The target is an N-acetyltransferase domain-containing protein from Bacilli: MVRDEELVIRPIASRDLDRLWELMYKDEAPEFKKWDAPYFEHRAQTYEVYCQNAGEHVGRDDMWVIEVDGTVYGTVSFYYEDAGQNWLEVGIILHQADRWNRGIGTRALKLWVGHLFQTLPTVRVGLTTWSGNERMMKVAEKIGMRLEGRIRQVRVVDDVRYDSIRMGLLREEWMTESAKSR

The starting design is a 93-residue minibinder: SEFRRELRALLRRSRRAAQKPERLPRLMRAAKKELRRIEREHPEEFAELRKSGFAAQLESLLTQAERSGGMATPGMLEFFERNFNRLMAELAR

The two are predicted to dock like this:
Amino acid sequence: MVRDEELVIRPIASRDLDRLWELMYKDEAPEFKKWDAPYFEHRAQTYEVYCQNAGEHVGRDDMWVIEVDGTVYGTVSFYYEDAGQNWLEVGIILHQADRWNRGIGTRALKLWVGHLFQTLPTVRVGLTTWSGNERMMKVAEKIGMRLEGRIRQVRVVDDVRYDSIRMGLLREEWMTESAKSR
Amino acid sequence: SEFRRELRALLRRSRRAAQKPERLPRLMRAAKKELRRIEREHPEEFAELRKSGFAAQLESLLTQAERSGGMATPGMLEFFERNFNRLMAELAR
């Protein structure tokens, strides 16, 4: 686990599964989905259906919970764009906690990126978002990511076209900034 | 050929499933079972896919999609969409 004051990121435990269902699947149109790739479908799941496979999330290295003052509000994750090249991409989903004017998204993503650079041989991390999610773009910039790609007008939300956004950060950039902050 | 037809059908179903993240674990497990059946029934043709790296890429893609568990981020969903389309195109050649 990794901590910054009241903020903890840690592996998913069995005790988190009910909370994650509540945040992600209890409602047909959860609030986080307005910002998290709304151009892809989201559907509620009954608790019973969810529980059939939920245990598979416990203890994963590639998906952790974001806990604030002992309560889970989201997840951080990674996946390989190309595992043979150690090309790693990160993601963050943050429910409700984005209303707390404490920068939880930025802080959680910083902890996650630091952990990944410390434990994995990747030379970079990337992140994908969309031009309608300006907060996520700013969060990525705040942790030192640069805009690497903007694929114009490929996503439609409420009959308005938006861009796909690719951000990225090199290990050497991270290490240099971390050394300055010491 | 029947091999290519079956493999193309599996890819199309998997691409559609990527648009429904909440169903991904179940649908991807079914796709992995189907891929193993195709290998058993067409071992020589499947061996060529292993030599090319296609089979490893498809297996990795199905596994990553299964593990997303409906918690896929925008990046994961775009990754699935892009890579299923790429594998479809490679198979058509």
């Amino acid at each position: 686990m990794v901590r910054d004051e009241e903020l903890v990121i840690r592996p998913i435990a069995s005790r988190d599964l009910d909370r994650l269902w509540e945040l992600m699947y209890k409602d047909e149109a959860p609030e986080f989905k307005k910002w998290d790739a709304p151009y892809f479908e989201h559907r509620a799941q009954t608790y019973e259906v969810y529980c059939q496979n939920a245990g598979e999330h416990v203890g994963r290295d590639d998906m952790w919970v974001i806990e604030v003052d002992g309560t889970v509000y989201g997840t951080v994750s990674f996946y390989y764009e190309d595992a043979g090249q150690n090309w790693l991409e990160v993601g963050i989903i943050l429910h409700q906690a984005d209303r707390w004017n404490r920068g939880i998204g930025t802080r959680a993503l910083k902890l996650w990126v630091g952990h990944l650079f410390q434990t994995l041989p990747t030379v970079r991390v990337g992140l994908t978002t969309w031009s309608g999610n300006e907060r996520m773009m700013k969060v990525a910039e705040k942790i030192g990511m640069r805009l690497e790609g903007r694929i114009r007008q490929v996503r439609v939300v409420d009959d308005v076209r938006y861009d796909s956004i690719r951000m990225g950060l090199l290990r050497e950039e991270w290490m240099t900034e971390s050394a300055k902050s010491r | 050929s029947e091999f290519r037809r079956e493999l193309r059908a599996l890819l199309r179903r998997s691409r559609r499933a990527a648009q429904k993240p909440e169903r991904l674990p179940r649908l991807m497990r079914a796709a992995k079972k189907e891929l193993r059946r195709i290998e058993r029934e067409h071992p020589e043709e499947f061996a060529e896919l292993r030599k090319s790296g296609f089979a490893a890429q498809l297996e990795s893609l199905l596994t990553q999609a299964e593990r997303s568990g409906g918690m896929a981020t925008p990046g994961m969903l775009e990754f699935f969409e892009r890579n299923f389309n790429r594998l479809m195109a490679e198979l058509a050649r």

The target's site combines nonpolar and aromatic side chains, including Phe40, Met63, Tyr79 and Ile93, with charged ones such as Asp36, Asp62 and Arg155. The binder meets it mainly through helix 4, helix 5 and the loop between them. All structures and binding effects here are computed, not measured in a laboratory. Each mutant is built on the best design so far, called the working design.

## Mutant 1

Changing methionine 71 to asparagine, proline 74 to methionine and phenylalanine 79 to valine greatly decreases predicted affinity. Originally, Met71 rests against the target's Leu20, Met24, His57 and Met63, Pro74 against its Asp36 and Ala37, and Phe79 against its Tyr79 and Glu81. The mutant cannot be placed reliably. Lost packing is plausible, but no single change can be blamed.

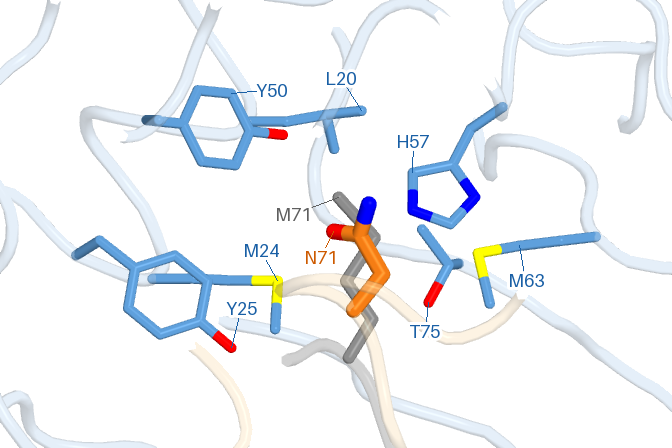
Methionine 71 to asparagine near target Leu20, Met24 and Met63, with the old side chain gray, the new orange and target residues blue. The close-ups each come from a single predicted structure, whose polar contacts are dashed; a bond that most other predictions lack is treated as absent in the text.

## Mutant 2

For glycine 75 to proline with glutamate 78 to serine, the computed verdict is strongly detrimental. In helix 5, the Gly75 backbone hydrogen-bonds to target Tyr79, while Glu78 bonds to target Tyr39 and Ser164 and forms a salt bridge with Arg155. The mutant's binding geometry is uncertain. Proline lacks a backbone NH, and serine lacks glutamate's reach and charge, so either could hurt.

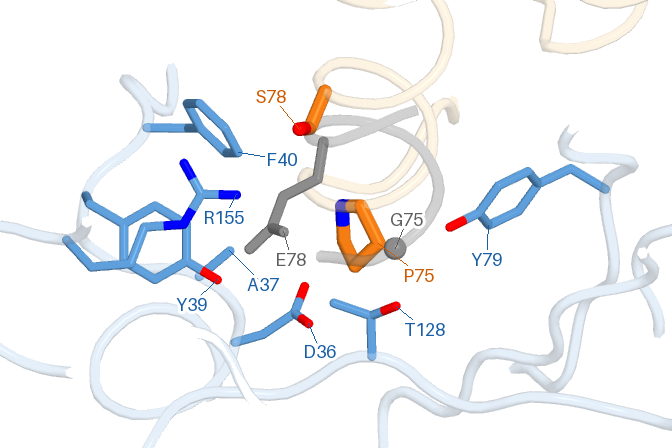
Glycine 75 to proline and glutamate 78 to serine, near target Tyr39, Tyr79 and Arg155.

## Mutant 3

With methionine 71 to leucine, glycine 75 to glutamate and methionine 76 to alanine installed, the binder is expected to be far inferior. No dependable complex emerges. Alanine probably gives up Met76's packing against target Tyr79, but the changes cannot be separated.

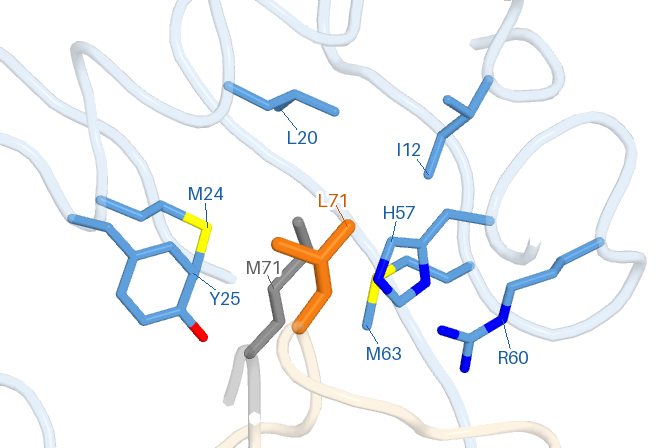
Methionine 71 to leucine, near target Leu20, His57 and Met63.

## Mutant 4

With glutamate 22 to histidine, threonine 73 to tryptophan and phenylalanine 79 to arginine, the binder is predicted to bind less tightly. Beforehand, Glu22 contacts target Gln45, and Thr73 lies against target Gly91 and Ile93. Tryptophan may crowd that strand, and arginine may replace Phe79's aromatic packing poorly, but the mutant's placement is too uncertain to tell.

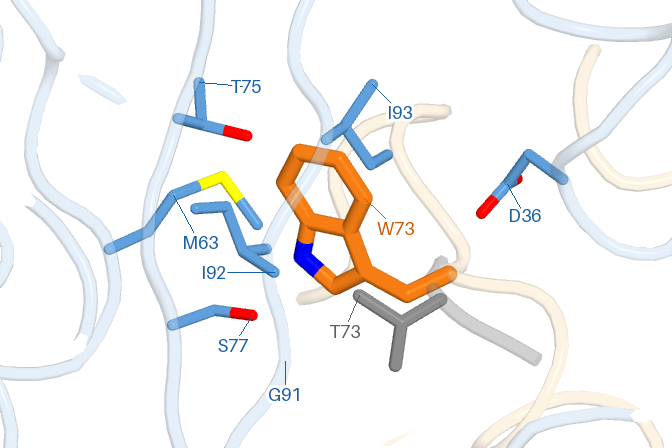
Threonine 73 to tryptophan, laid onto the earlier pose, near target Gly91 and Ile93.

## Mutant 5

Changing leucine 77 to glutamine increases predicted affinity. Both side chains lie against target Phe40, so glutamine keeps that contact while adding a polar tip. Elsewhere, binder Gln64 gains packing with target Tyr80, binder Met71 with target Tyr25, and binder Arg67 gains a salt bridge to target Asp61. This becomes the working design.

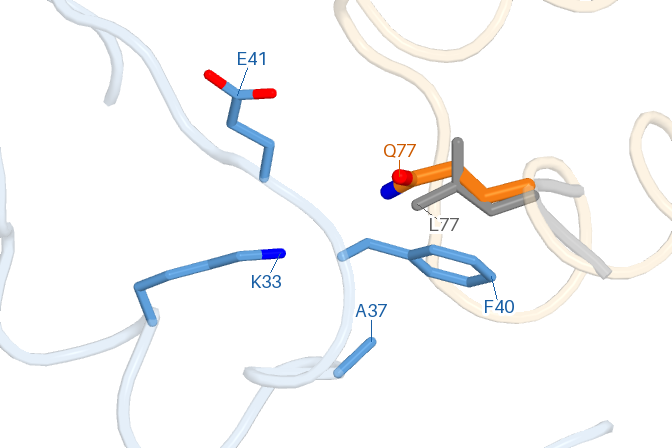
Leucine 77 to glutamine, near target Phe40 and Glu41.

## Mutant 6

Arginine 67 to glutamate is computed to be highly detrimental. From helix 4, the arginine forms salt bridges with target Asp61 and Asp62, despite the target's nearby Arg60. The mutant has no trustworthy bound structure, but reversing the charge probably turns attraction to the aspartates into repulsion.

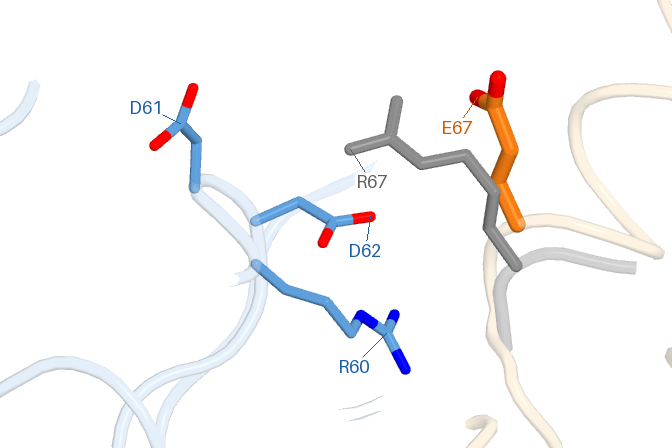
Arginine 67 to glutamate, near target Arg60, Asp61 and Asp62.

## Mutant 7

With proline 74 to glycine and glycine 75 to glutamine installed, the binder is expected to be far superior. Pro74's packing and Gly75's bond to target Tyr79 give way to backbone hydrogen bonds from both positions to target Asp36. Gln75 also touches target Gly91 and bonds to the Ile92 backbone. Removing proline frees a backbone NH, which may let the aspartate cap helix 5, though neither change is tested alone. Both are carried forward.

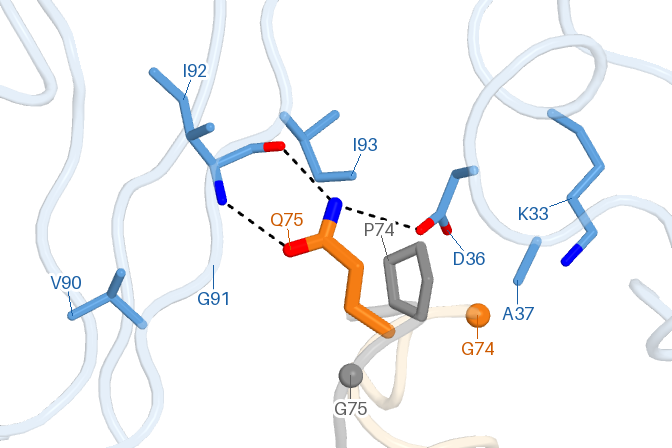
Proline 74 to glycine and glycine 75 to glutamine, near target Asp36, Gly91 and Ile92.

## Mutant 8

With glycine 69 to serine, methionine 71 to valine and glutamine 77 to tyrosine, modelled binding is much less tight. Ser69 keeps the backbone bond to target His57. Val71 touches target His57 and Met63 but loses Leu20 and Tyr25, perhaps because it is too short. Tyr77 stays against target Phe40 without glutamine's bond to the Glu41 backbone. Either loss could contribute.

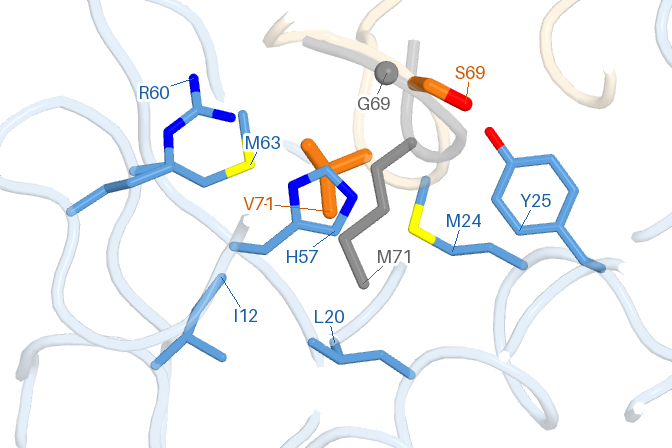
Methionine 71 to valine and glycine 69 to serine, near target Leu20, Tyr25 and His57.

## Mutant 9

Changing lysine 20 to glutamate leaves predicted affinity about the same. Although Lys20 pairs with target Glu41 in the starting design, neither side chain at this loop position now holds a lasting contact, which may explain the tolerance. The working design stays.

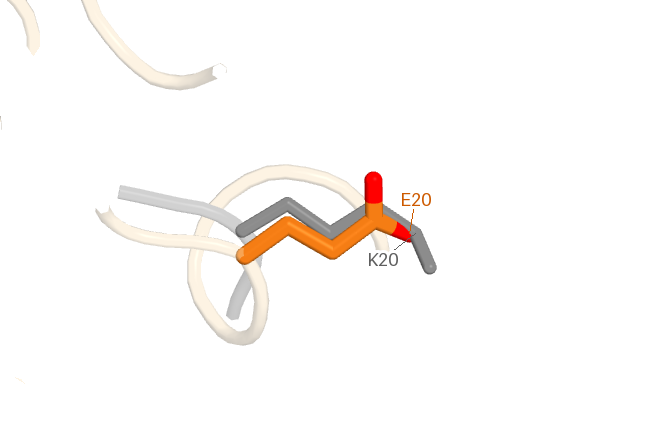
Lysine 20 to glutamate, with no target residue close enough to draw.

## Mutant 10

For methionine 76 to glutamine, the computed verdict is detrimental. Methionine touches target Met63 and Tyr79, whereas glutamine keeps only Tyr79. Its amide may suit this nonpolar patch less well, and the neighbouring binder Gln75 also shifts its contacts.

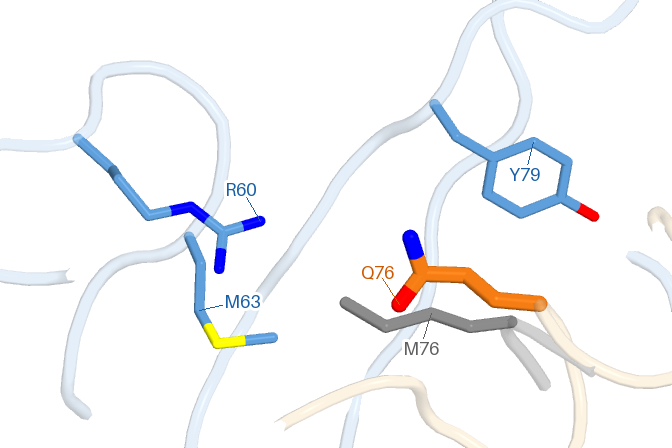
Methionine 76 to glutamine, near target Arg60, Met63 and Tyr79.

## Mutant 11

With methionine 76 to glutamine and glutamine 77 to leucine installed, a far inferior binder is predicted. Position 76 again loses target Met63, while Leu77 keeps target Phe40 but loses the bond to the Glu41 backbone. The drop exceeds that of mutant 10, suggesting that leucine adds its own cost.

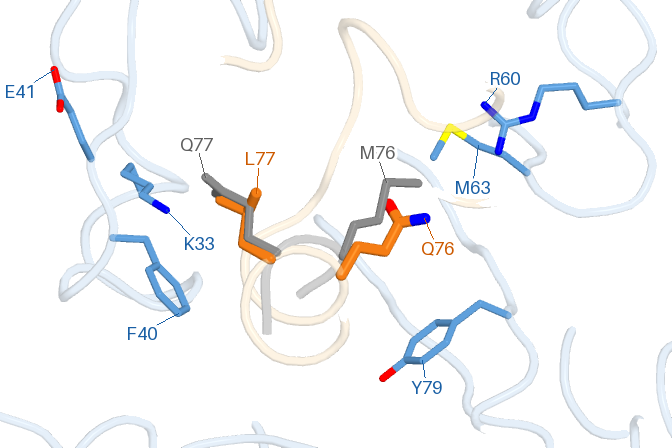
Methionine 76 to glutamine and glutamine 77 to leucine, near target Phe40, Glu41, Met63 and Tyr79.

## Mutant 12

With lysine 20 to glutamate, proline 25 to leucine and serine 68 to alanine, the binder is predicted to bind more tightly. In helix 2, Pro25 only grazes target Asn53 and Glu56. Leu25 settles against both, and binder Arg29 regains a salt bridge to Glu56 lost in mutant 7. Glu20 makes no stable contact, and Ala68, like serine, just brushes target His57 and Arg60. Leucine offers a plausible explanation, but its effect is not isolated. All three changes enter the working design.

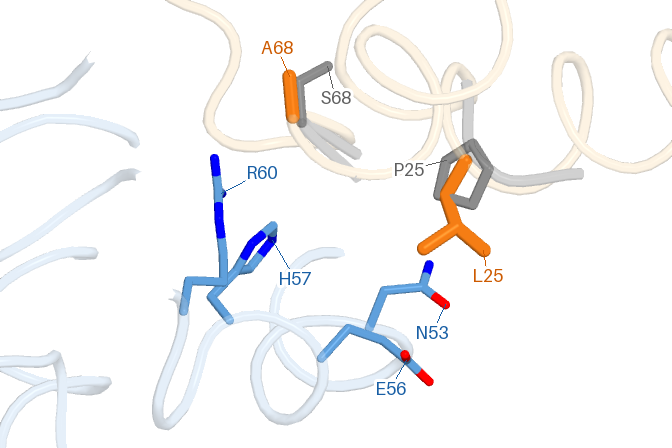
Proline 25 to leucine and serine 68 to alanine, near target Asn53, Glu56, His57 and Arg60.

## Mutant 13

Changing glutamine 19 to arginine and glutamine 77 to leucine sharply decreases predicted affinity. Both positions still touch target Phe40. Arg19 adds bonds to the target backbone at Tyr39 and Glu41 but approaches its like-charged Arg155. Meanwhile, binder Leu25 loses target Asn53, and binder Arg29 loses its salt bridge. Repulsion or these indirect losses may outweigh the new bonds.

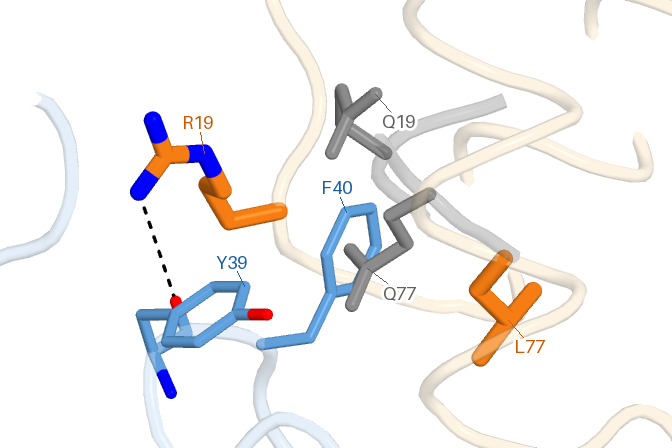
Glutamine 19 to arginine and glutamine 77 to leucine near target Tyr39 and Phe40, with the old binder laid onto the new pose.

## Mutant 14

Methionine 76 to glutamine, on the updated working design, is computed to be detrimental. Both residues touch target Tyr79, so the direct contacts do not explain the result. Nearby, the binder's loop contacts rearrange and its Gln75 loses the backbone bond to target Asp36, suggesting an indirect cost.

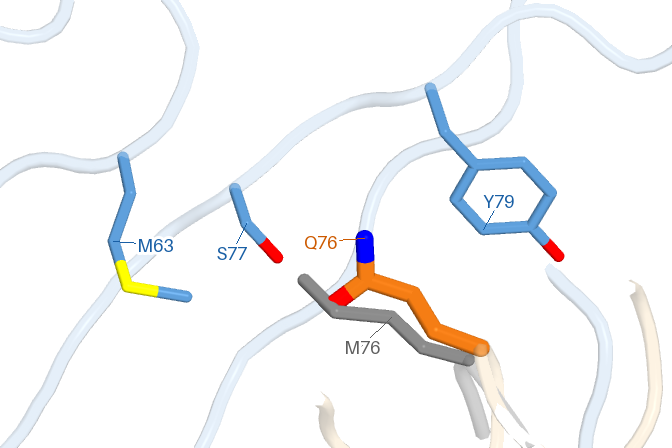
Methionine 76 to glutamine, near target Met63, Ser77 and Tyr79.

## Mutant 15

With glutamine 19 to arginine alone, the binder is expected to be roughly equivalent. Glutamine's packing from helix 1 against target Phe40 disappears, and arginine finds no lasting partner. This points to Leu77, alone or combined with Arg19, as the problem in mutant 13. The change is not kept.

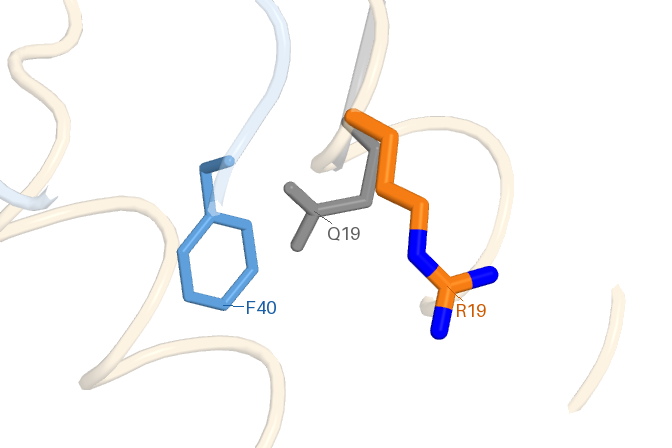
Glutamine 19 to arginine, near target Phe40.

## Mutant 16

With alanine 18 to valine and methionine 76 to glutamine, modelled binding is about as tight as before. Neither residue at position 18 engages the target consistently, and Gln76 retains target Tyr79. Binder Gln75 gains a hydrogen bond to that tyrosine, but the contacts do not clearly explain why the earlier cost of Gln76 vanishes. Neither change is kept.

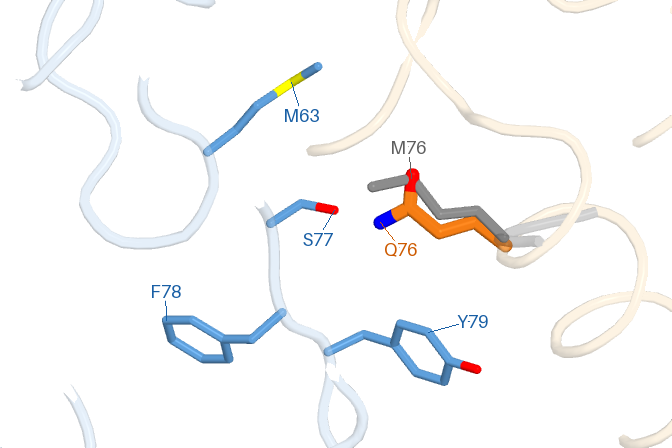
Methionine 76 to glutamine, near target Met63, Phe78 and Tyr79.

## The final design

The best design overall is mutant 12, predicted to bind far better than the start. It carries Glu20, Leu25, Ala68, Gly74, Gln75 and Gln77.

Its sequence is: SEFRRELRALLRRSRRAAQEPERLLRLMRAAKKELRRIEREHPEEFAELRKSGFAAQLESLLTQAERAGGMATGQMQEFFERNFNRLMAELAR

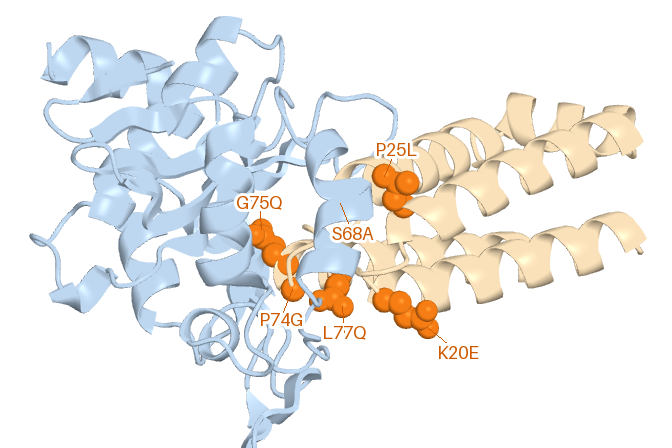
The final complex, with the target pale blue, the binder pale orange and side chains that differ from the start as orange spheres.

## What this target wants

The predictions favor an interface centred on binder positions 67 to 82. Arg67 supplies positive charge beside target Asp62, and the long, flexible Met71 fits among target Tyr25, Tyr50, His57 and Met63. Gly74 and Gln75 together present backbone groups to target Asp36. Methionine is the safer choice at 76, and glutamine is preferred to leucine at 77. Farther away, a nonpolar Leu25 may help seat helix 2.

Along helix 5, binder Glu78 and Glu81 pair with target Arg155, the binder's aromatic Phe79 meets target Tyr79 and Tyr80, and binder Arg82 pairs with target Glu81 and Glu89. These roles rest on modelled contacts rather than single changes.

The predictions argue most clearly against glutamate at 67 and leucine at 77, and usually against glutamine at 76. Every mutant that replaces binder Met71, Thr73, Glu78 or Phe79, or puts proline or glutamate at 75, also fares worse, though always alongside other changes.